# Reshaping a nanobody against a Leeia acyl carrier protein

A phenylalanine on a helix, surrounded by aspartates and glutamates, marks this binding site on acyl carrier protein from Leeia. All structures and binding outcomes below are computed estimates, and none was measured.

Target sequence: MTDQTILDHIKQILSENFEIEPERVHAGANLFTEFDLDSIDAVELAIGLQKLTGRRIQPQDFKEVRTVGDVIAAVQQLLAA

Starting nanobody: QVQLQESGGGLVQPGGSLRLSCAASGFTMEDWRLRWYRQAPGEEREFVAFISKRGRYTNYADSVKGRFTISRDNGKNTLYLQMNSLKPEDTAVYFCVARGPGTPYSWGQGTQVTVSS

Computed backbone of the complex, before any changes:
């Protein structure tokens, strides 16, 4: 799965669940400071990615995530395992 | 039990302003994402504005950008919508909408806004 495909899924989830404009979603965007998400919101994002990718995602897989780019990297690591 | 009650609607001339309020009970707004929706007669409910839990991120429908401002006062458990430069096409019932973590959307009863000369 390409980074762009993962990014498109993240955009979809953030738009649908959090009303975030897709054009504001880029690799450098900080989920917590720019979009005002919290740890519970990060769980919702993880659940959405699990549904779309078909991979089981656990909270520890996202422990160090801060930016959209960090999410992409975490998903790629899960897919490579 | 989550309850939302809108107020501040009314009749206003084009170009006028109104401030809508939404009082919340049965929960503390601080942990909730909040929205305004509106519905004109015979139409589906339409997104108007969104505000994040701490108010750091807001988003608006293109039709209201620059004219409407969403805000919240978590100390008063109240959501606001400041509507400026009102147009006849803004005529609708306006709804306060809240969503907590893992919960369905909770809707208020709505308040009527009518923009007419």
């Amino acid at each position: 799965m390409t980074d762009q495909t993962i990014l498109d899924h993240i955009k979809q989830i953030l738009s649908e669940n959090f009303e975030i404009e897709p054009e504001r979603v880029h690799a450098g965007a900080n989920l917590f400071t720019e979009f005002d998400l919290d740890s519970i919101d990060a769980v919702e994002l993880a659940i959405g990615l699990q549904k779309l990718t078909g991979r089981r995602i656990q909270p520890q897989d996202f422990k160090e995530v801060r930016t959209v780019g960090d999410v992409i990297a975490a998903v790629q690591q899960l897919l490579a395992a | 039990q989550v309850q939302l009650q809108e107020s501040g609607g009314g009749l206003v001339q084009p170009g006028g302003s109104l401030r809508l309020s939404c009082a919340a009970s049965g929960f503390t707004m601080e942990d909730w994402r909040l929205r305004w929706y509106r519905q004109a007669p015979g139409e589906e409910r339409e997104f108007v504005a969104f505000i994040s839990k701490r108010g750091r991120y807001t988003n608006y429908a293109d039709s209201v950008k620059g004219r409407f401002t969403i805000s919240r006062d978590n100390g008063k458990n109240t959501l606001y919508l400041q509507m400026n430069s009102l147009k006849p096409e803004d005529t609708a019932v306006y709804f306060c909408v809240a969503r907590g973590p893992g919960t369905p959307y909770s809707w208020g009863q709505g308040t009527q806004v009518t923009v007419s000369s």

Numbering runs sequentially along each chain. Every swap was made in the nanobody, and each mutant was built from and compared with the current lead, initially the starting design.

## 1. Y57E

Tyr57 in CDR2 hydrogen-bonded to the target backbone at Glu19 and Glu21 and packed against Glu19, Ile20 and Arg24. The mutant was predicted to bind more loosely than the current lead. No reliable pose emerged, but glutamate plausibly suffered from losing the ring and bringing negative charge to an acidic surface.

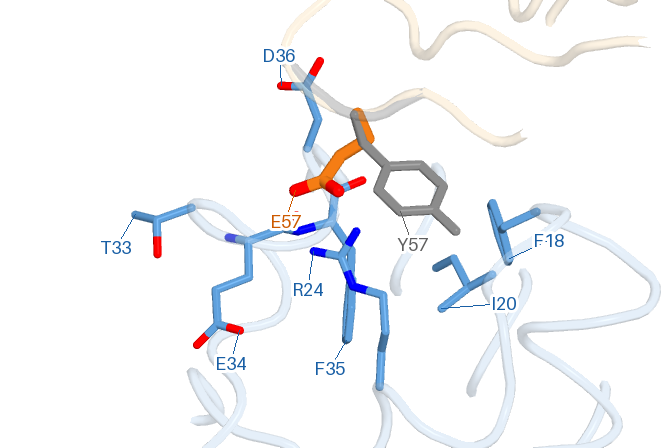
Y57E overlaid on the earlier pose near target Ile20 and Arg24, with the old side chain gray, the new orange and target residues blue. Each close-up shows one of several predicted models, with close polar atoms joined by dashes; a bond that most other predictions lack is treated as absent in the text.

## 2. F50H

Phe50 in CDR2 rested against target Phe18 and Glu19. In predicted binding, F50H was inferior to the current lead. Its placement was uncertain, though a smaller, more polar ring probably covered Phe18 less well.

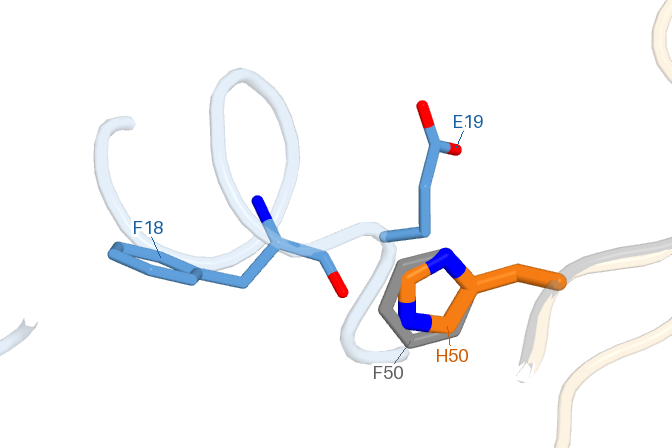
F50H overlaid on the earlier pose beside target Phe18 and Glu19.

## 3. L34M/R54S/R99G

Leu34 in CDR1 had no steady contact, Arg54 in CDR2 held target Asp36 through a salt bridge and its own backbone, and Arg99 in CDR3 grazed target Asn17 and Glu44. The swaps likely disfavored complex formation. Without a dependable pose, no single swap could be blamed.

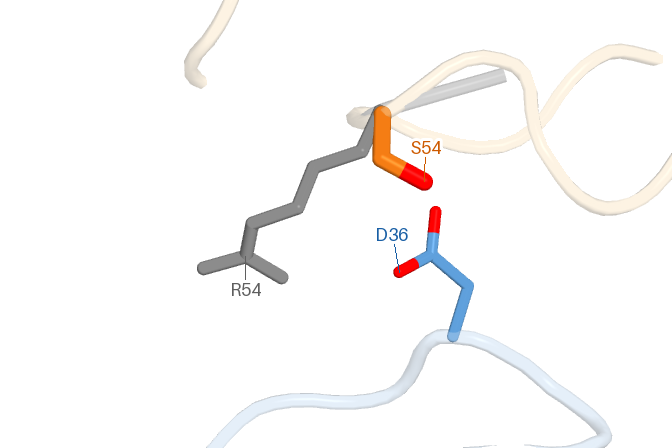
R54S overlaid on the earlier pose beside target Asp36.

## 4. S52R

Ser52 in CDR2 sat against target Asp36 and hydrogen-bonded to it. For this mutant, predicted binding deteriorated. The complex could not be modelled confidently; arginine offered a complementary charge but may have been too long for the space.

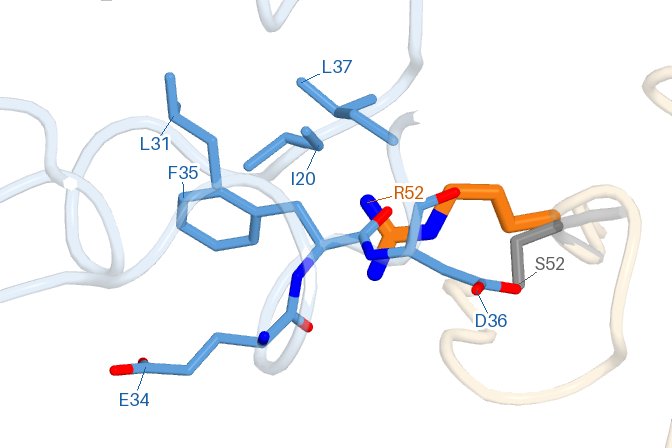
S52R overlaid on the earlier pose near target Phe35, Asp36 and Leu37.

## 5. R33N/Y57R/P101I

Arg33 in CDR1 lay on target Phe18 and formed salt bridges with Asp41 and Glu44. Tyr57 lined the target's Glu19 loop, and Pro101 in CDR3 touched target Ile40. With these swaps, predicted affinity fell. No trustworthy pose was available to explain why.

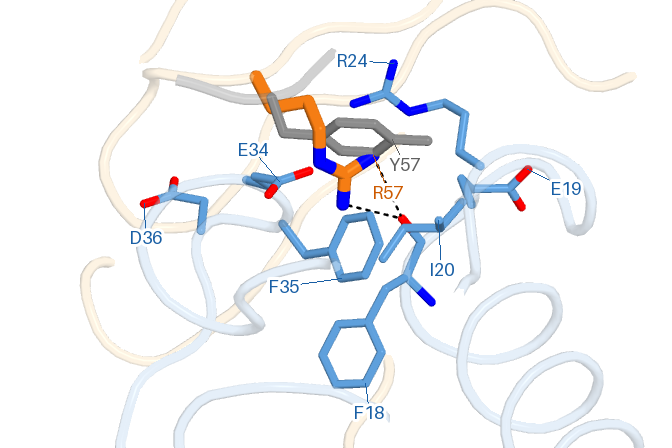
Y57R near target Glu19, Arg24 and Phe35.

## 6. R33N/G100R/P101I

Arg33 and Pro101 made the contacts just described, while Gly100 in CDR3 had no steady partner. Incorporating these swaps boosted predicted affinity, and the mutant became the current lead.

Asn33 kept touching target Phe18 and hydrogen-bonded to the Asn17 backbone. Ile101 packed against target Asn17, Phe18 and Glu44, whereas Arg100 only brushed Asn17. The added nonpolar cover may have outweighed the lost salt bridges, but since mutant 5 shared R33N/P101I, context evidently mattered.

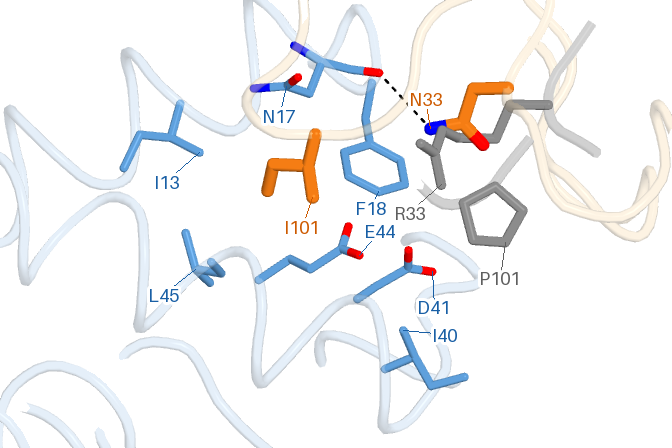
R33N/P101I near target Asn17, Phe18 and Glu44.

## 7. N33Y/Y57R/I101F

Asn33 and Ile101 both contacted target Asn17 and Phe18, while Tyr57 now bonded to the target's Glu19 backbone and leaned on Ile20 and Phe35. The mutant was predicted to bind about as tightly as the current lead, which was retained.

Tyr33 hydrogen-bonded to target Asp41 and the Asp36 backbone, Arg57 bonded to the target backbone at Phe18, Glu19 and Phe35, and Phe101 shifted toward target Ile40, Val43 and Ile47. Binder Arg35 and Arg54 lost contacts, so gains and losses perhaps cancelled.

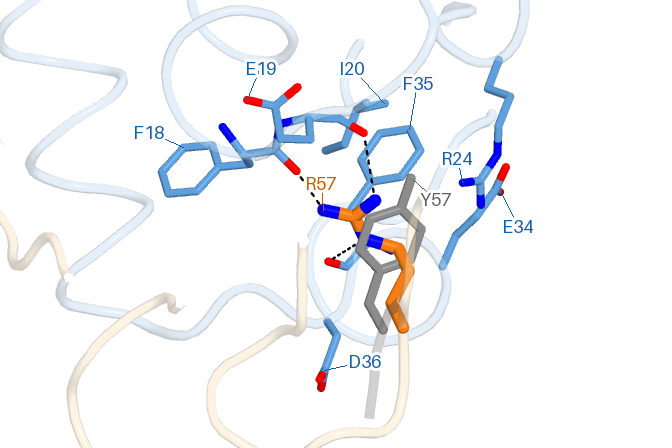
Y57R near target Phe18, Glu19 and Phe35.

## 8. N33Y/K53Y/R99Q

Asn33 bonded to the target backbone at Asn17, as Arg99 did at Glu16. Lys53 in CDR2 paired with target Asp38 and Asp41. The swaps made predicted binding far inferior to the current lead's. No convincing pose formed; removing two positive charges facing an acidic target was a plausible cause.

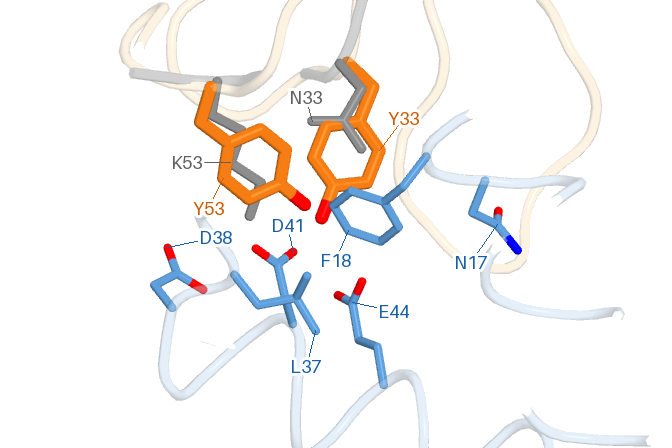
K53Y/N33Y overlaid on the earlier pose near target Phe18, Asp38 and Asp41.

## 9. S52G/Y57F/I101V

Ser52 bonded to target Asp36, Tyr57 to the target's Glu19 backbone, and Ile101 covered target Phe18. This combination likely disfavored complex formation. The pose was unresolved, but each swap trimmed a hydroxyl or carbon that may have supported those contacts.

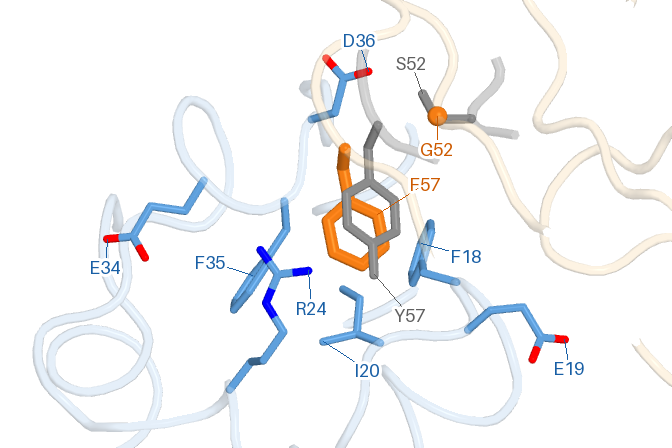
Y57F/S52G near target Glu19, Phe35 and Asp36.

## 10. R35H/F50W/I101Q

Arg35 in CDR1 formed a salt bridge with target Glu19 and bonded to the Glu16 and Asn17 backbone. Phe50 and Ile101 both touched target Phe18. Predicted binding deteriorated sharply. No firm pose was found, though lost charge, extra bulk and a polar group beside Phe18 could each have contributed.

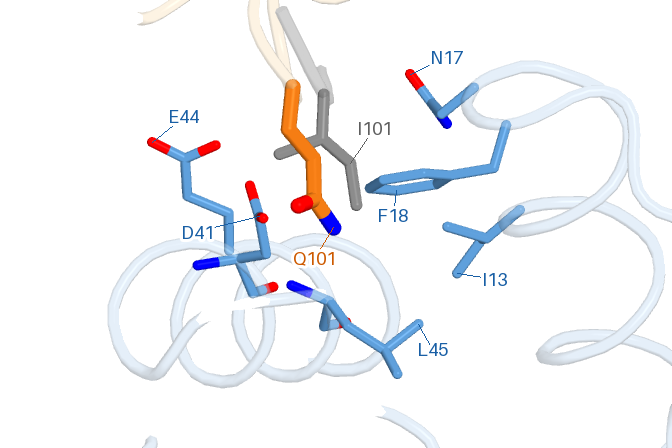
I101Q overlaid on the earlier pose near target Ile13, Phe18 and Leu45.

## 11. Y57R/I101L/G102L

Tyr57 lay against target Ile20 and Phe35, Ile101 against target Phe18, and Gly102 in CDR3 skimmed target Asn17. With these swaps in place, expected affinity fell. The modelled complex was too uncertain to reveal a cause.

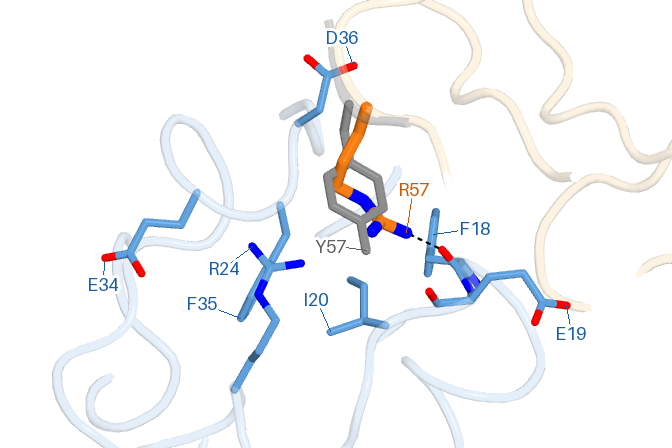
Y57R near target Ile20, Arg24 and Phe35.

## 12. N59R

Asn59 in CDR2 hydrogen-bonded to the target's Glu19 backbone. Incorporating N59R reduced predicted affinity. There was no reliable pose, but a short amide may have fitted this spot better, even with acidic residues nearby.

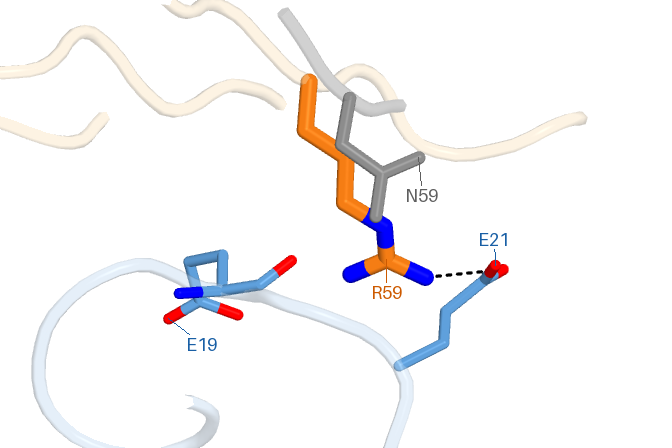
N59R beside target Glu19 and Glu21.

## 13. R54Q/R99K/G102L

Arg54 formed salt bridges with target Asp36 and Asp38, Arg99 bonded to the target's Glu16 backbone, and Gly102 made little contact. The mutant was predicted to bind more tightly and became the current lead.

Gln54 hydrogen-bonded to target Asp36 and the Asp36 and Leu37 backbone. Lys99 bonded to target Asn17, Leu102 packed against target Glu44 and Ile47, and binder Arg100 gained a salt bridge with Glu44. A broader CDR3 footprint probably helped, although no swap was isolated.

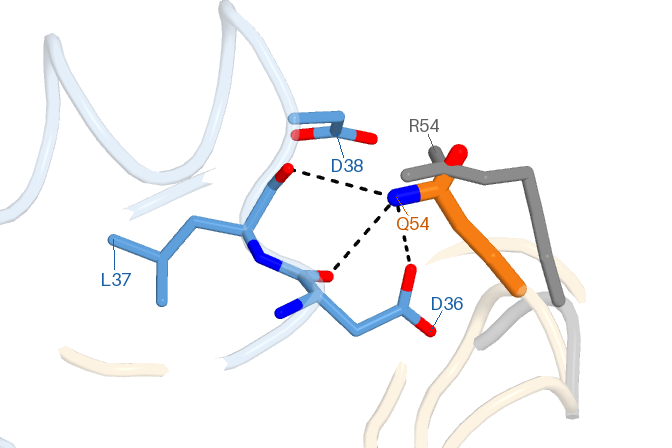
R54Q beside target Asp36, Leu37 and Asp38.

## 14. Y57R

Tyr57 touched target Ile20 and hydrogen-bonded to Arg24 and the Glu19 backbone. Y57R made predicted binding superior to that of the current lead and was carried forward.

Arg57 bonded to the target's Phe18 and Glu19 backbone and packed against Phe35 and Asp36. Arginine's hydrogen-bond donors suit backbone carbonyls, which perhaps offset repulsion from target Arg24. Earlier mutants containing Y57R had tied or lost, so their other swaps or different backgrounds may have masked its benefit.

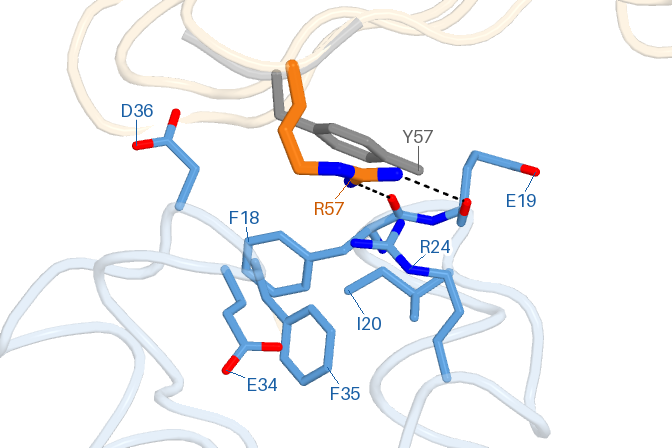
Y57R near target Phe18, Glu19, Arg24 and Asp36.

## 15. G55K/N59H/L102F

Gly55 in CDR2 grazed target Asp36, Asn59 bonded to the target's Glu19 backbone, and Leu102 rested on target Glu44 and Ile47. The swaps likely disfavored complex formation strongly.

Lys55 still hardly reached Asp36, His59 touched Glu19 without the hydrogen bond, and Phe102 extended to target Gly48. Binder Gln54 and Arg56 stopped packing against Asp36, suggesting a disturbed CDR2.

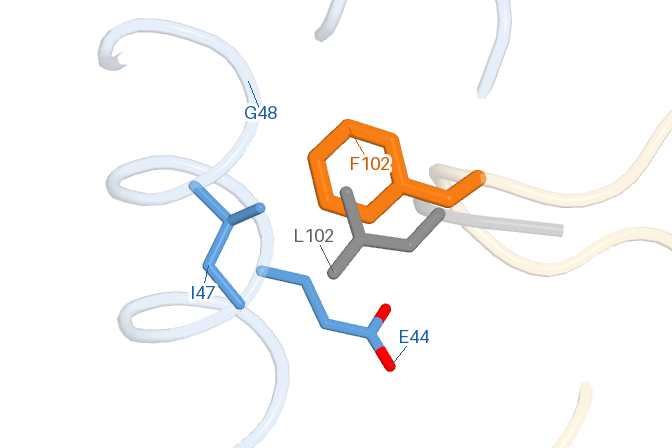
L102F beside target Glu44, Ile47 and Gly48.

## 16. S52N

Ser52 still packed against and hydrogen-bonded to target Asp36. For this mutant, predicted binding improved, making it the current lead. Asn52 kept the hydrogen bond, but several other contacts disappeared, so the contacts did not explain the gain.

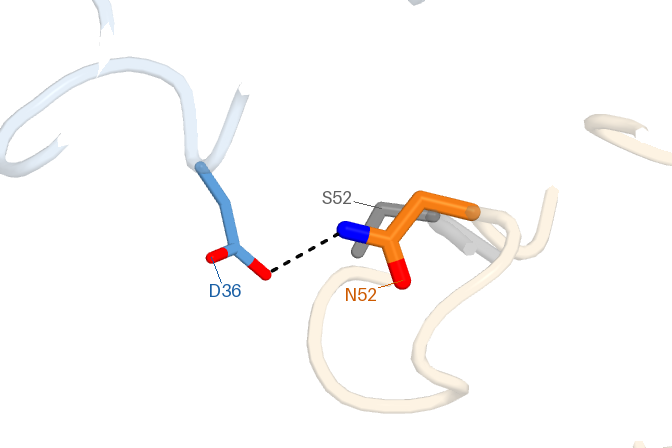
S52N beside target Asp36.

## The final design

Mutant 16 was the best overall, carrying R33N/S52N/R54Q/Y57R/R99K/G100R/P101I/G102L. It was predicted to bind far better than the starting design, with a moderately confident interface.

Final nanobody: QVQLQESGGGLVQPGGSLRLSCAASGFTMEDWNLRWYRQAPGEEREFVAFINKQGRRTNYADSVKGRFTISRDNGKNTLYLQMNSLKPEDTAVYFCVAKRILTPYSWGQGTQVTVSS

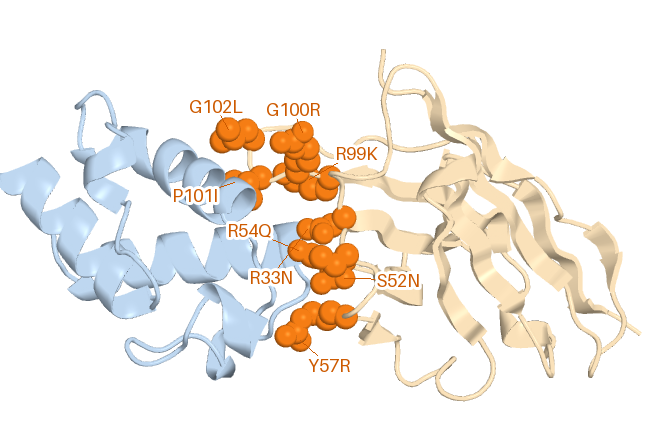
The final complex, with the target pale blue, the binder pale orange and changed side chains as orange spheres.

## What this target wants

The predictions favored nonpolar cover for the target's helices: binder Phe50 on Phe18, Ile101 against Ile13, Phe18 and Leu45, and Leu102 on Ile47. Around these, they favored positive charges with specific partners: binder Arg35 with Glu19, Lys53 with Asp38 and Asp41, Arg56 with Asp36, and Arg100 with Glu44.

Hydrogen-bond donors completed the interface, with binder Asn33 and Lys99 at target Asn17, and Asn52 and Gln54 at target Asp36. Arginine was favored at binder position 57 in the later background, though its backbone bonds were not evident in the final model.

The predictions argued against glutamate at binder position 57, histidine at 50, and arginine at 52 or 59. Combinations replacing Arg35 or Lys53, or making position 101 polar, also fared badly, though those swaps were never tested alone. Even on this acidic target, added positive charge appeared useful only where it fitted.